Designing a minibinder against RNA polymerase subunit sigma-70

This site on RNA polymerase subunit sigma-70 posed a problem of mixed chemistry. Its helices presented leucines and an isoleucine among glutamines and charged residues of both signs. Covering greasy side chains is generally favorable, but polar groups pay a price for losing their water unless they find new partners.

Target sequence: MVEITTEEIGYMKKILECYYFAQDQQQKELRHALELQILLEQECKVSGMPYDSYGNGCSVSFPEGSYLQQLSIEIATHDVDAKRWMQKFKGLDKTHKINYRLNRLPKDQKETLLSVYRRGISVYKLAEKAGISTQAYHDRINTAIRHMLEVE

Starting minibinder, 89 residues: SEERRAAIRRLGRNMPRNSPHRVDLDRLDRKVARAERALSADFKAEVIEAMDEGPQALIDYLLYLVGQFESEDLREIAREAAREVLRGL

Folding the sequences together gives this model.
């Protein structure tokens, strides 16, 4: 029987932090791309330039160096960055079985970890709402992480 | 589950026909049902919650779904739905 160490618990906490940070970054990149895509559509409409709504919004050939070309390149950059962030959090999930392990936890333990790592609520606020000390809440987190690591 | 289905049907019926996201939500529902995944039940309930909070919350949730779907078809539908909601702002 192999006992789960404090170092292993700390490492899984860092993995969860990276996982949800990557998800947040992917969503931010996608939103920027969508905002710019809507702007590009509006600029194309005003200028009479054709805009291909090919799904990605970047298939139209704009004059080199033009403002419309610059918007198109920026949209594509955000899309590439979003894909890189998605590859990162999906890779973390595949390596560490994050979603599989979370779904095996008792509901209260899963909600504890989601509140801290996915929603980013401070332990101080979570402990206050629960009517317990911050140390007691950290103990809940550590217990939930240990159970997560025990899932095959 | 019947309550969730009824809510989704009300959403489709009560949206203006020219609503920027009505068609895309119907596509998501059909694609999810065809895929037959456990996520589909949770997805519908969470979409309804996001719609009740407002268009910003709906956009955020749809973009979250882009990261959750394994199918490129479903990712495209969620992205298109988010774009249509954002265009309506």
């Amino acid at each position: 029987m192999v006992e789960i160490t404090t170092e292993e618990i700390g490492y899984m906490k860092k993995i969860l932090e990276c996982y949800y940070f990557a998800q947040d970054q992917q969503q931010k990149e996608l939103r920027h791309a969508l905002e710019l895509q809507i702007l590009l559509e509006q600029e194309c409409k005003v200028s009479g330039m054709p805009y291909d709504s090919y799904g990605n919004g970047c298939s139209v050939s704009f004059p080199e160096g033009s403002y419309l070309q610059q918007l198109s390149i920026e949209i594509a950059t955000h899309d590439v960055d979003a894909k890189r962030w998605m590859q990162k959090f999906k890779g973390l999930d595949k390596t560490h079985k994050i979603n599989y392990r979370l779904n095996r936890l008792p509901k209260d333990q899963k909600e504890t970890l989601l509140s801290v790592y996915r929603r980013g609520i401070s332990v101080y606020k979570l402990a206050e709402k629960a009517g317990i000390s911050t140390q007691a809440y950290h103990d809940r987190i550590n217990t939930a992480i240990r159970h997560m690591l025990e899932v095959e | 589950s019947e309550e969730r289905r009824a809510a989704i049907r009300r959403l489709g019926r009560n949206m203006p026909r020219n609503s920027p996201h009505r068609v895309d939500l119907d596509r998501l529902d059909r694609k999810v049902a065809r895929a037959e995944r456990a996520l589909s039940a949770d997805f519908k309930a969470e979409v309804i919650e996001a719609m009740d909070e407002g268009p910003q919350a709906l956009i955020d949730y749809l973009l979250y779904l882009v990261g959750q779907f394994e199918s490129e078809d479903l990712r495209e539908i969620a992205r298109e739905a988010a774009r249509e909601v954002l265009r309506g702002l």

Every structure and effect described here was predicted, and none was measured. In the starting model, the binder met the target mainly through its fourth and fifth helices. Each trial mutated the current lead, meaning the best binder so far, and was compared with it.

Trial 1. Mutating Ile59 to Glu and Arg83 to Gly made predicted affinity far lower. Arg83, on helix 5, had rested against the target's Leu34 and hydrogen-bonded to its Gln37, while Ile59, on helix 4, only grazed target Arg31. The variant could not be placed reliably. Glycine removes the side chain and tends to loosen helices, but either mutation could have been responsible.

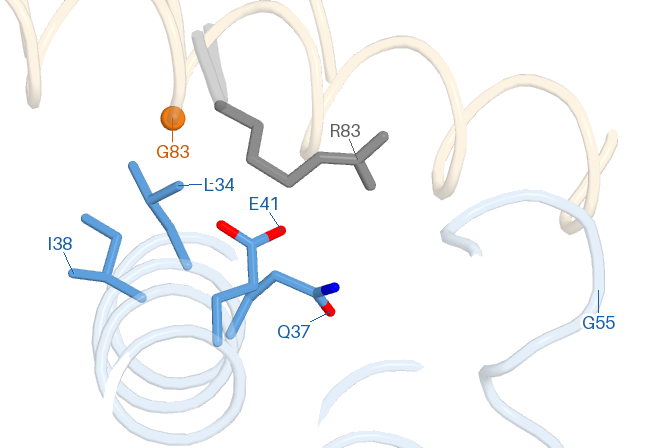
Arg83 to Gly near target Leu34, Gln37 and Glu41, with the old side chain gray, the new one orange and target residues blue. Each close-up shows one of several predicted models, with close polar atoms joined by dashes; the text counts only contacts that most of the models share.

Trial 2. With Leu63 changed to Gly, predicted affinity decreased sharply. From helix 4, the leucine had nestled among the target's Gln27, Leu30, Arg31 and Leu34, and without it no convincing complex formed in the model. It probably served as a hydrophobic anchor against the two target leucines.

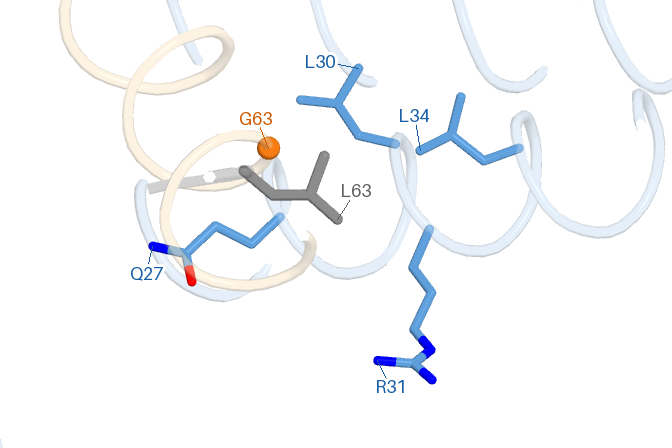
Leu63 to Gly, with target Gln27, Leu30, Arg31 and Leu34.

Trial 3. Arg83 to Lys and Leu86 to Tyr together left predicted affinity about the same. Lys83 traded the target's Leu34 and Gln37 for contact with its Ile38 and a salt bridge to its Glu41. Tyr86, also on helix 5, covered target Leu34, Glu35 and Ile38 as leucine had. Keeping a positive charge and a bulky side chain apparently sufficed, and the starting design remained the current lead.

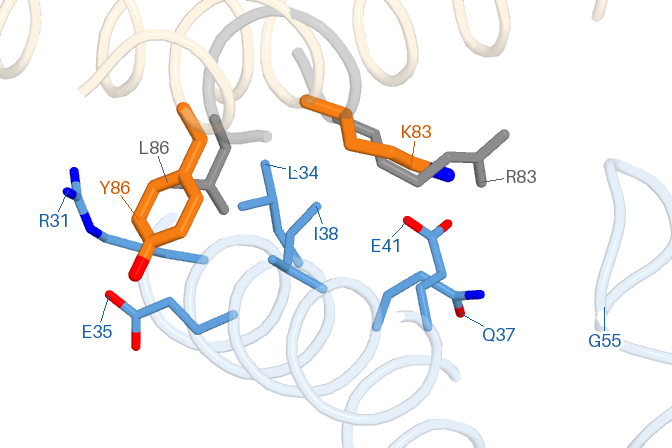
Arg83 to Lys and Leu86 to Tyr, with target Leu34, Glu35, Ile38 and Glu41.

Trial 4. Gly67 to Phe gave a variant predicted to bind far more weakly. This helix 4 glycine had hydrogen-bonded through its backbone to target Lys90, and the variant had no dependable binding position. Such a close backbone approach may have left little room for a ring.

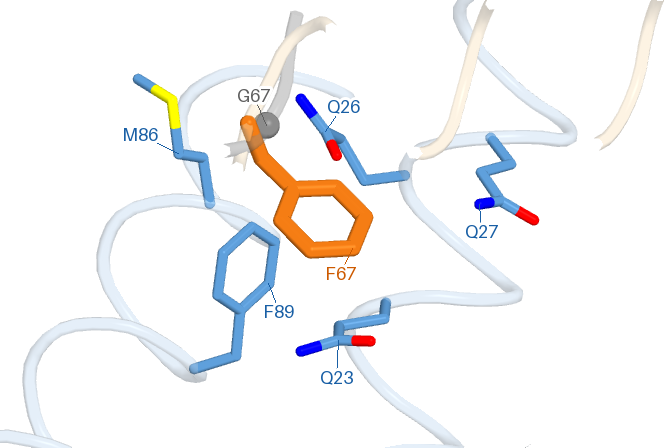
Gly67 to Phe, with target Gln23, Gln26, Gln27 and Phe89.

Trial 5. After Tyr64 to Leu and Arg75 to Val, predicted affinity was much lower. Tyr64 had leaned on target Arg118, and Arg75 on target Met86, close to the like charge of target Lys90. Any relief of that repulsion seemed to be outweighed, though with no trustworthy model of the complex, the cause remained open.

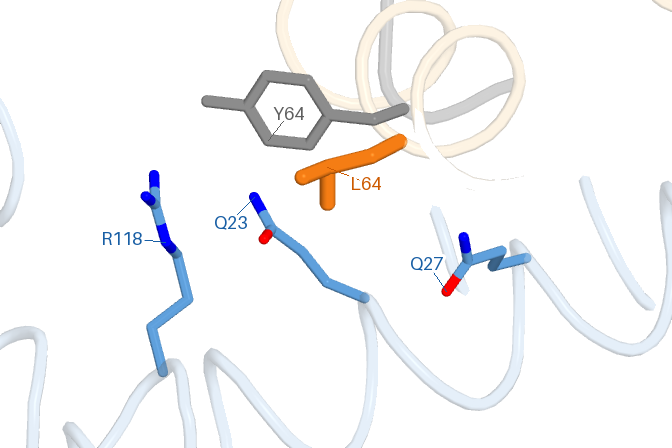
Tyr64 to Leu, with target Gln23, Gln27 and Arg118.

Trial 6. Pairing Leu63 to Ser with Arg83 to His greatly decreased predicted affinity. Both original residues had touched target Leu34, and the variant found no clear placement. Small, polar serine would be a poor substitute for a hydrophobic anchor, consistent with trial 2, although histidine may have contributed.

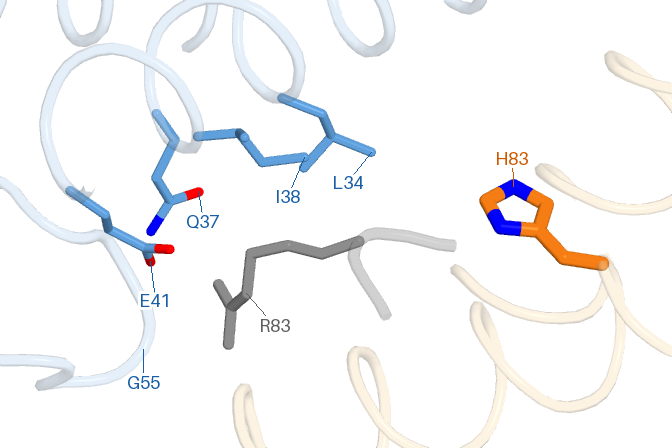
Arg83 to His, with target Leu34, Gln37, Ile38 and Glu41.

Trial 7. When Val47 was changed to Leu, predicted affinity increased. Neither residue, on helix 3, kept in contact with the target, but the binder's Arg79 gained a hydrogen bond to target Gln37. Leucine favors helices more than valine does and may have steadied the fold, an effect the contacts could not confirm. This variant became the current lead.

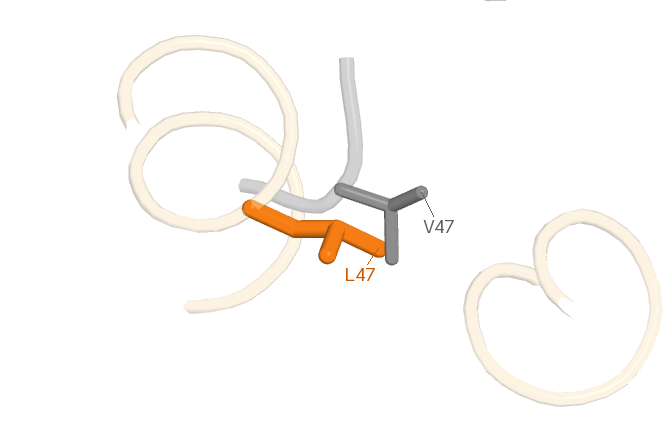
Val47 to Leu, with no target residue close enough to draw.

Trial 8. Gly67 to Trp with Leu86 to Ile was predicted to bind much more weakly. Tryptophan reached the target's Gln23 and Phe89 but gave up the backbone bond to its Lys90, and Ile86 lost touch with target Glu35. Although binder Ile59 settled against target Arg31, the binder's Glu70, Arg75 and Arg79 lost their links to target Lys90, Met86 and Gln37, respectively. The large ring plausibly shifted the binder, though its effect was not isolated.

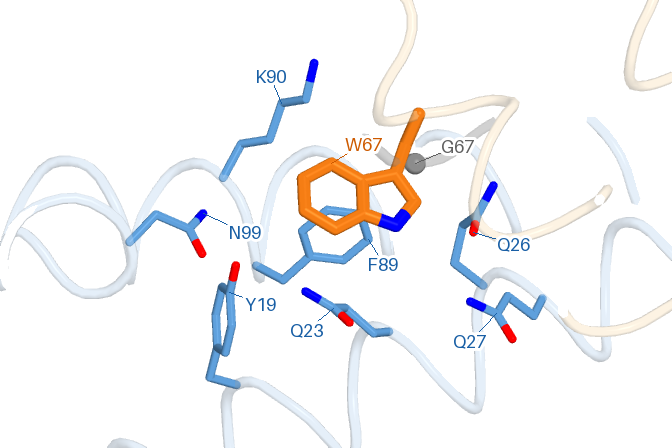
Gly67 to Trp, with target Gln23, Phe89 and Lys90.

Trial 9. Arg79 to Ala lowered predicted affinity. From helix 5, the arginine had lain against target Leu34, hydrogen-bonded to target Gln37 and formed a salt bridge with target Asp79. Alanine merely brushed that leucine, suggesting that length, positive charge or both mattered here.

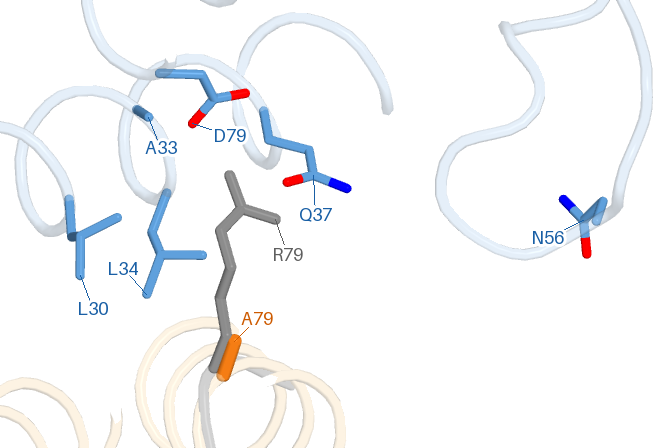
Arg79 to Ala, with target Leu34, Gln37 and Asp79.

Trial 10. With Ala82 to Arg and Arg83 to His, predicted affinity decreased steeply. Ala82 had scarcely reached target Leu34, while Arg83 in the current lead lay against it and paired with target Glu41. No reliable complex emerged. Crowding at position 82 and loss of reach and charge at 83 were both plausible causes.

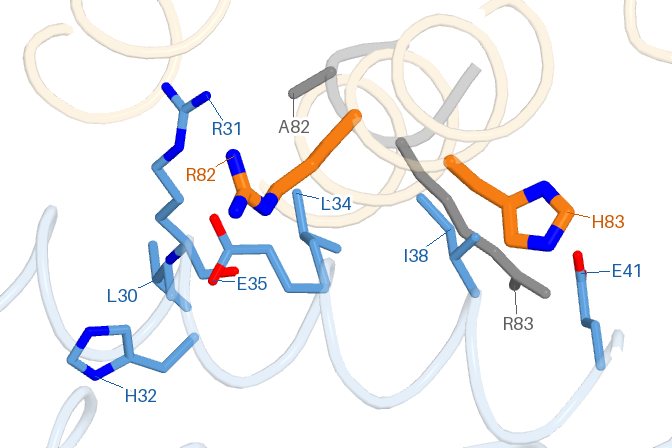
Ala82 to Arg and Arg83 to His, with target Leu34, Ile38 and Glu41.

Trial 11. Glu46 to Phe plus Leu86 to Glu resulted in far lower predicted affinity. Glu46, on helix 3, had formed salt bridges with the target's Arg118 and Arg119, and Leu86 had covered its Leu34, Glu35 and Ile38. The variant's position was uncertain, but both mutations looked costly: one removed a complementary charge, and the other put an acid where it would face greasy residues and another acid.

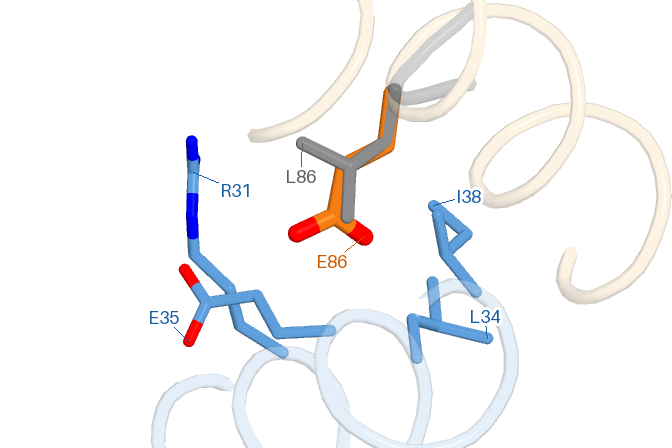
Leu86 to Glu, with target Leu34, Glu35 and Ile38.

Trial 12. Ser40 to Asp and Phe43 to Gln produced a design predicted to bind more tightly. Neither position, in a loop and on helix 3 respectively, made lasting target contact before or after. However, the binder's Asp42 gained a salt bridge to target Lys107, and binder Arg83 a hydrogen bond to target Tyr51. The benefit appeared indirect and could not be assigned to one mutation. Both joined Leu47 in the current lead.

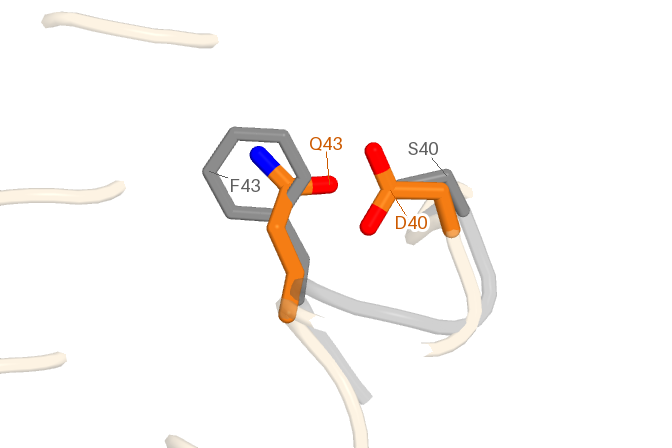
Ser40 to Asp and Phe43 to Gln, with no target residue near enough to show.

Trial 13. Combining Gly67 to Gln with Arg83 to Leu made predicted affinity much lower. Gln67 kept the backbone bond to target Lys90 and added hydrogen bonds to target Gln23 and Gln26. Leu83 lay across the target's Leu34, Gln37 and Ile38 but lost the bond to its Tyr51. Farther away, binder Asp42 lost its salt bridges to target Lys107 and Lys110, as did binder Glu46 to target Arg118. The new local contacts may have come at the expense of the overall fit.

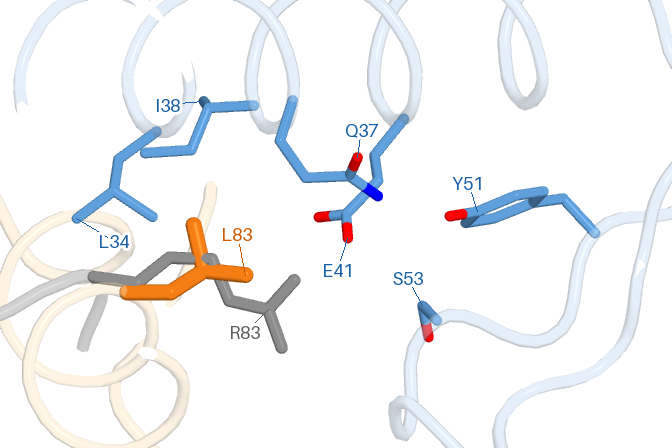
Arg83 to Leu, with target Leu34, Gln37, Ile38 and Tyr51.

Trial 14. Arg79 to Lys left predicted affinity essentially unchanged and was not kept. Lysine only skimmed the target's Leu30 and Leu34, without arginine's bonds to target Gln37 and Asp79, and binder Arg83 let go of target Tyr51. The contacts did not explain why this was tolerated when alanine was not. Perhaps a long, positive side chain mattered more than any particular bond.

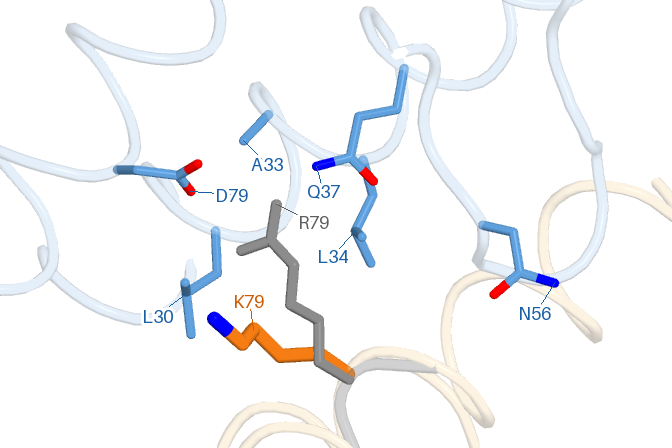
Arg79 to Lys, with target Leu30, Leu34, Gln37 and Asp79.

Trial 15. After Gln68 to Glu and Glu70 to Asp, predicted affinity held about steady. On helix 4, Glu68 turned a glancing contact with target Gln23 into a hydrogen bond, and in the following loop Asp70 preserved the salt bridge to target Lys90. Binder Asp42 lost its pairing with target Lys110. The shorter acid seemed adequate, but neither mutation was carried forward.

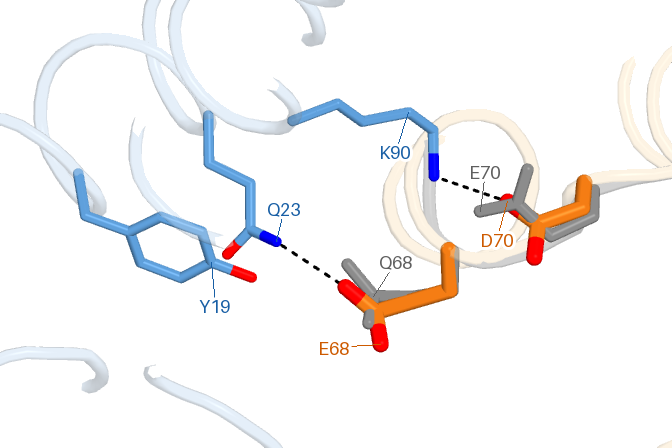
Gln68 to Glu and Glu70 to Asp, with target Tyr19, Gln23 and Lys90.

Trial 16. Tyr64 to Trp with Glu76 to Leu made little difference to predicted affinity, so the current lead stood. Tyrosine had rested on target Gln23 and Arg118, hydrogen-bonding to the latter. Tryptophan lay against the target's Gln27 and Arg118 and bonded to its Gln23, apparently a comparable arrangement. Leu76 dropped a faint contact with target Asn56, and binder Asp42 parted from target Lys107.

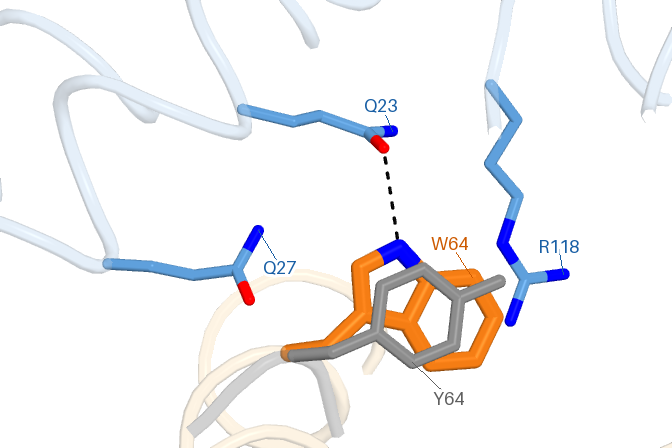
Tyr64 to Trp, with target Gln23, Gln27 and Arg118.

Trial 17. Changing Tyr64 to Asn decreased predicted affinity. Asparagine hardly reached the target's Gln23, Gln27 and Arg118. Binder Arg83 gained a hydrogen bond to target Gln37, but binder Asp42 lost its salt bridges, and binder Glu46 separated from target Arg118. A broad ring at position 64 probably helped to support this charged region.

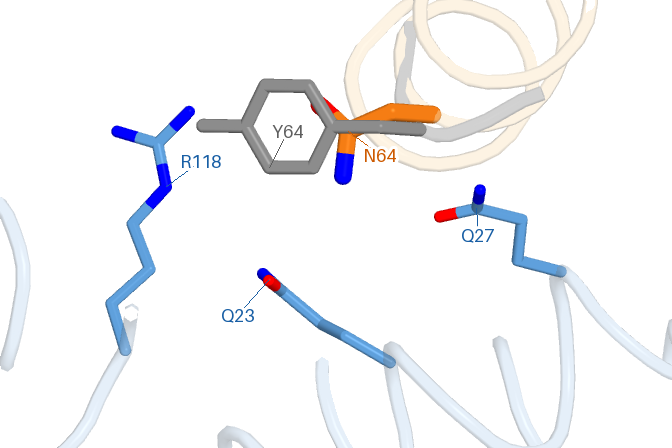
Tyr64 to Asn, with target Gln23, Gln27 and Arg118.

The best design overall was that of trial 12, carrying Val47 to Leu, Ser40 to Asp and Phe43 to Gln. Its predicted affinity was far higher than the starting design's, and its interface was modelled with confidence.

Final sequence: SEERRAAIRRLGRNMPRNSPHRVDLDRLDRKVARAERALDADQKAELIEAMDEGPQALIDYLLYLVGQFESEDLREIAREAAREVLRGL

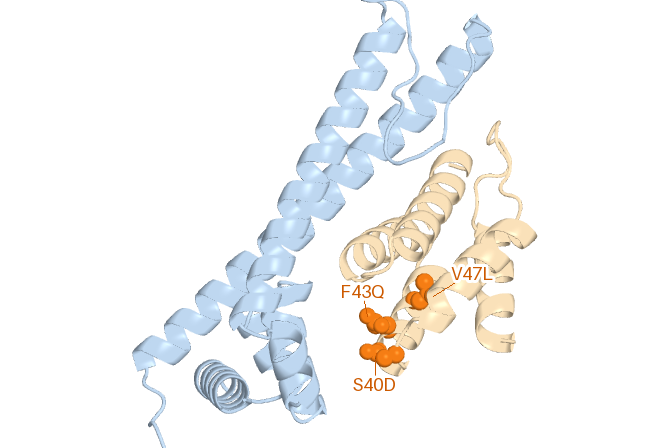
The final complex, with the target pale blue, the binder pale orange and side chains that differ from the start as orange spheres.

The predictions favored a binder that covered the target's Leu30, Leu34 and Ile38, using leucine at position 63 and a bulky, largely nonpolar residue at 86. They also favored glycine at 67, an aromatic ring at 64, and long, positive side chains at 79 and 83, although 83 and 86 were only ever mutated as parts of pairs. Around this center, the binder's acids at 42, 46, 60 and 70 met target lysines and arginines, and its Arg87 met target Glu41. The models argued against shrinking 63, 64 or 79 to a small residue, enlarging 67 and, less certainly, placing an acid at 86. All the mutations that raised predicted affinity lay outside steady target contact, so the positions behind the interface deserved attention too.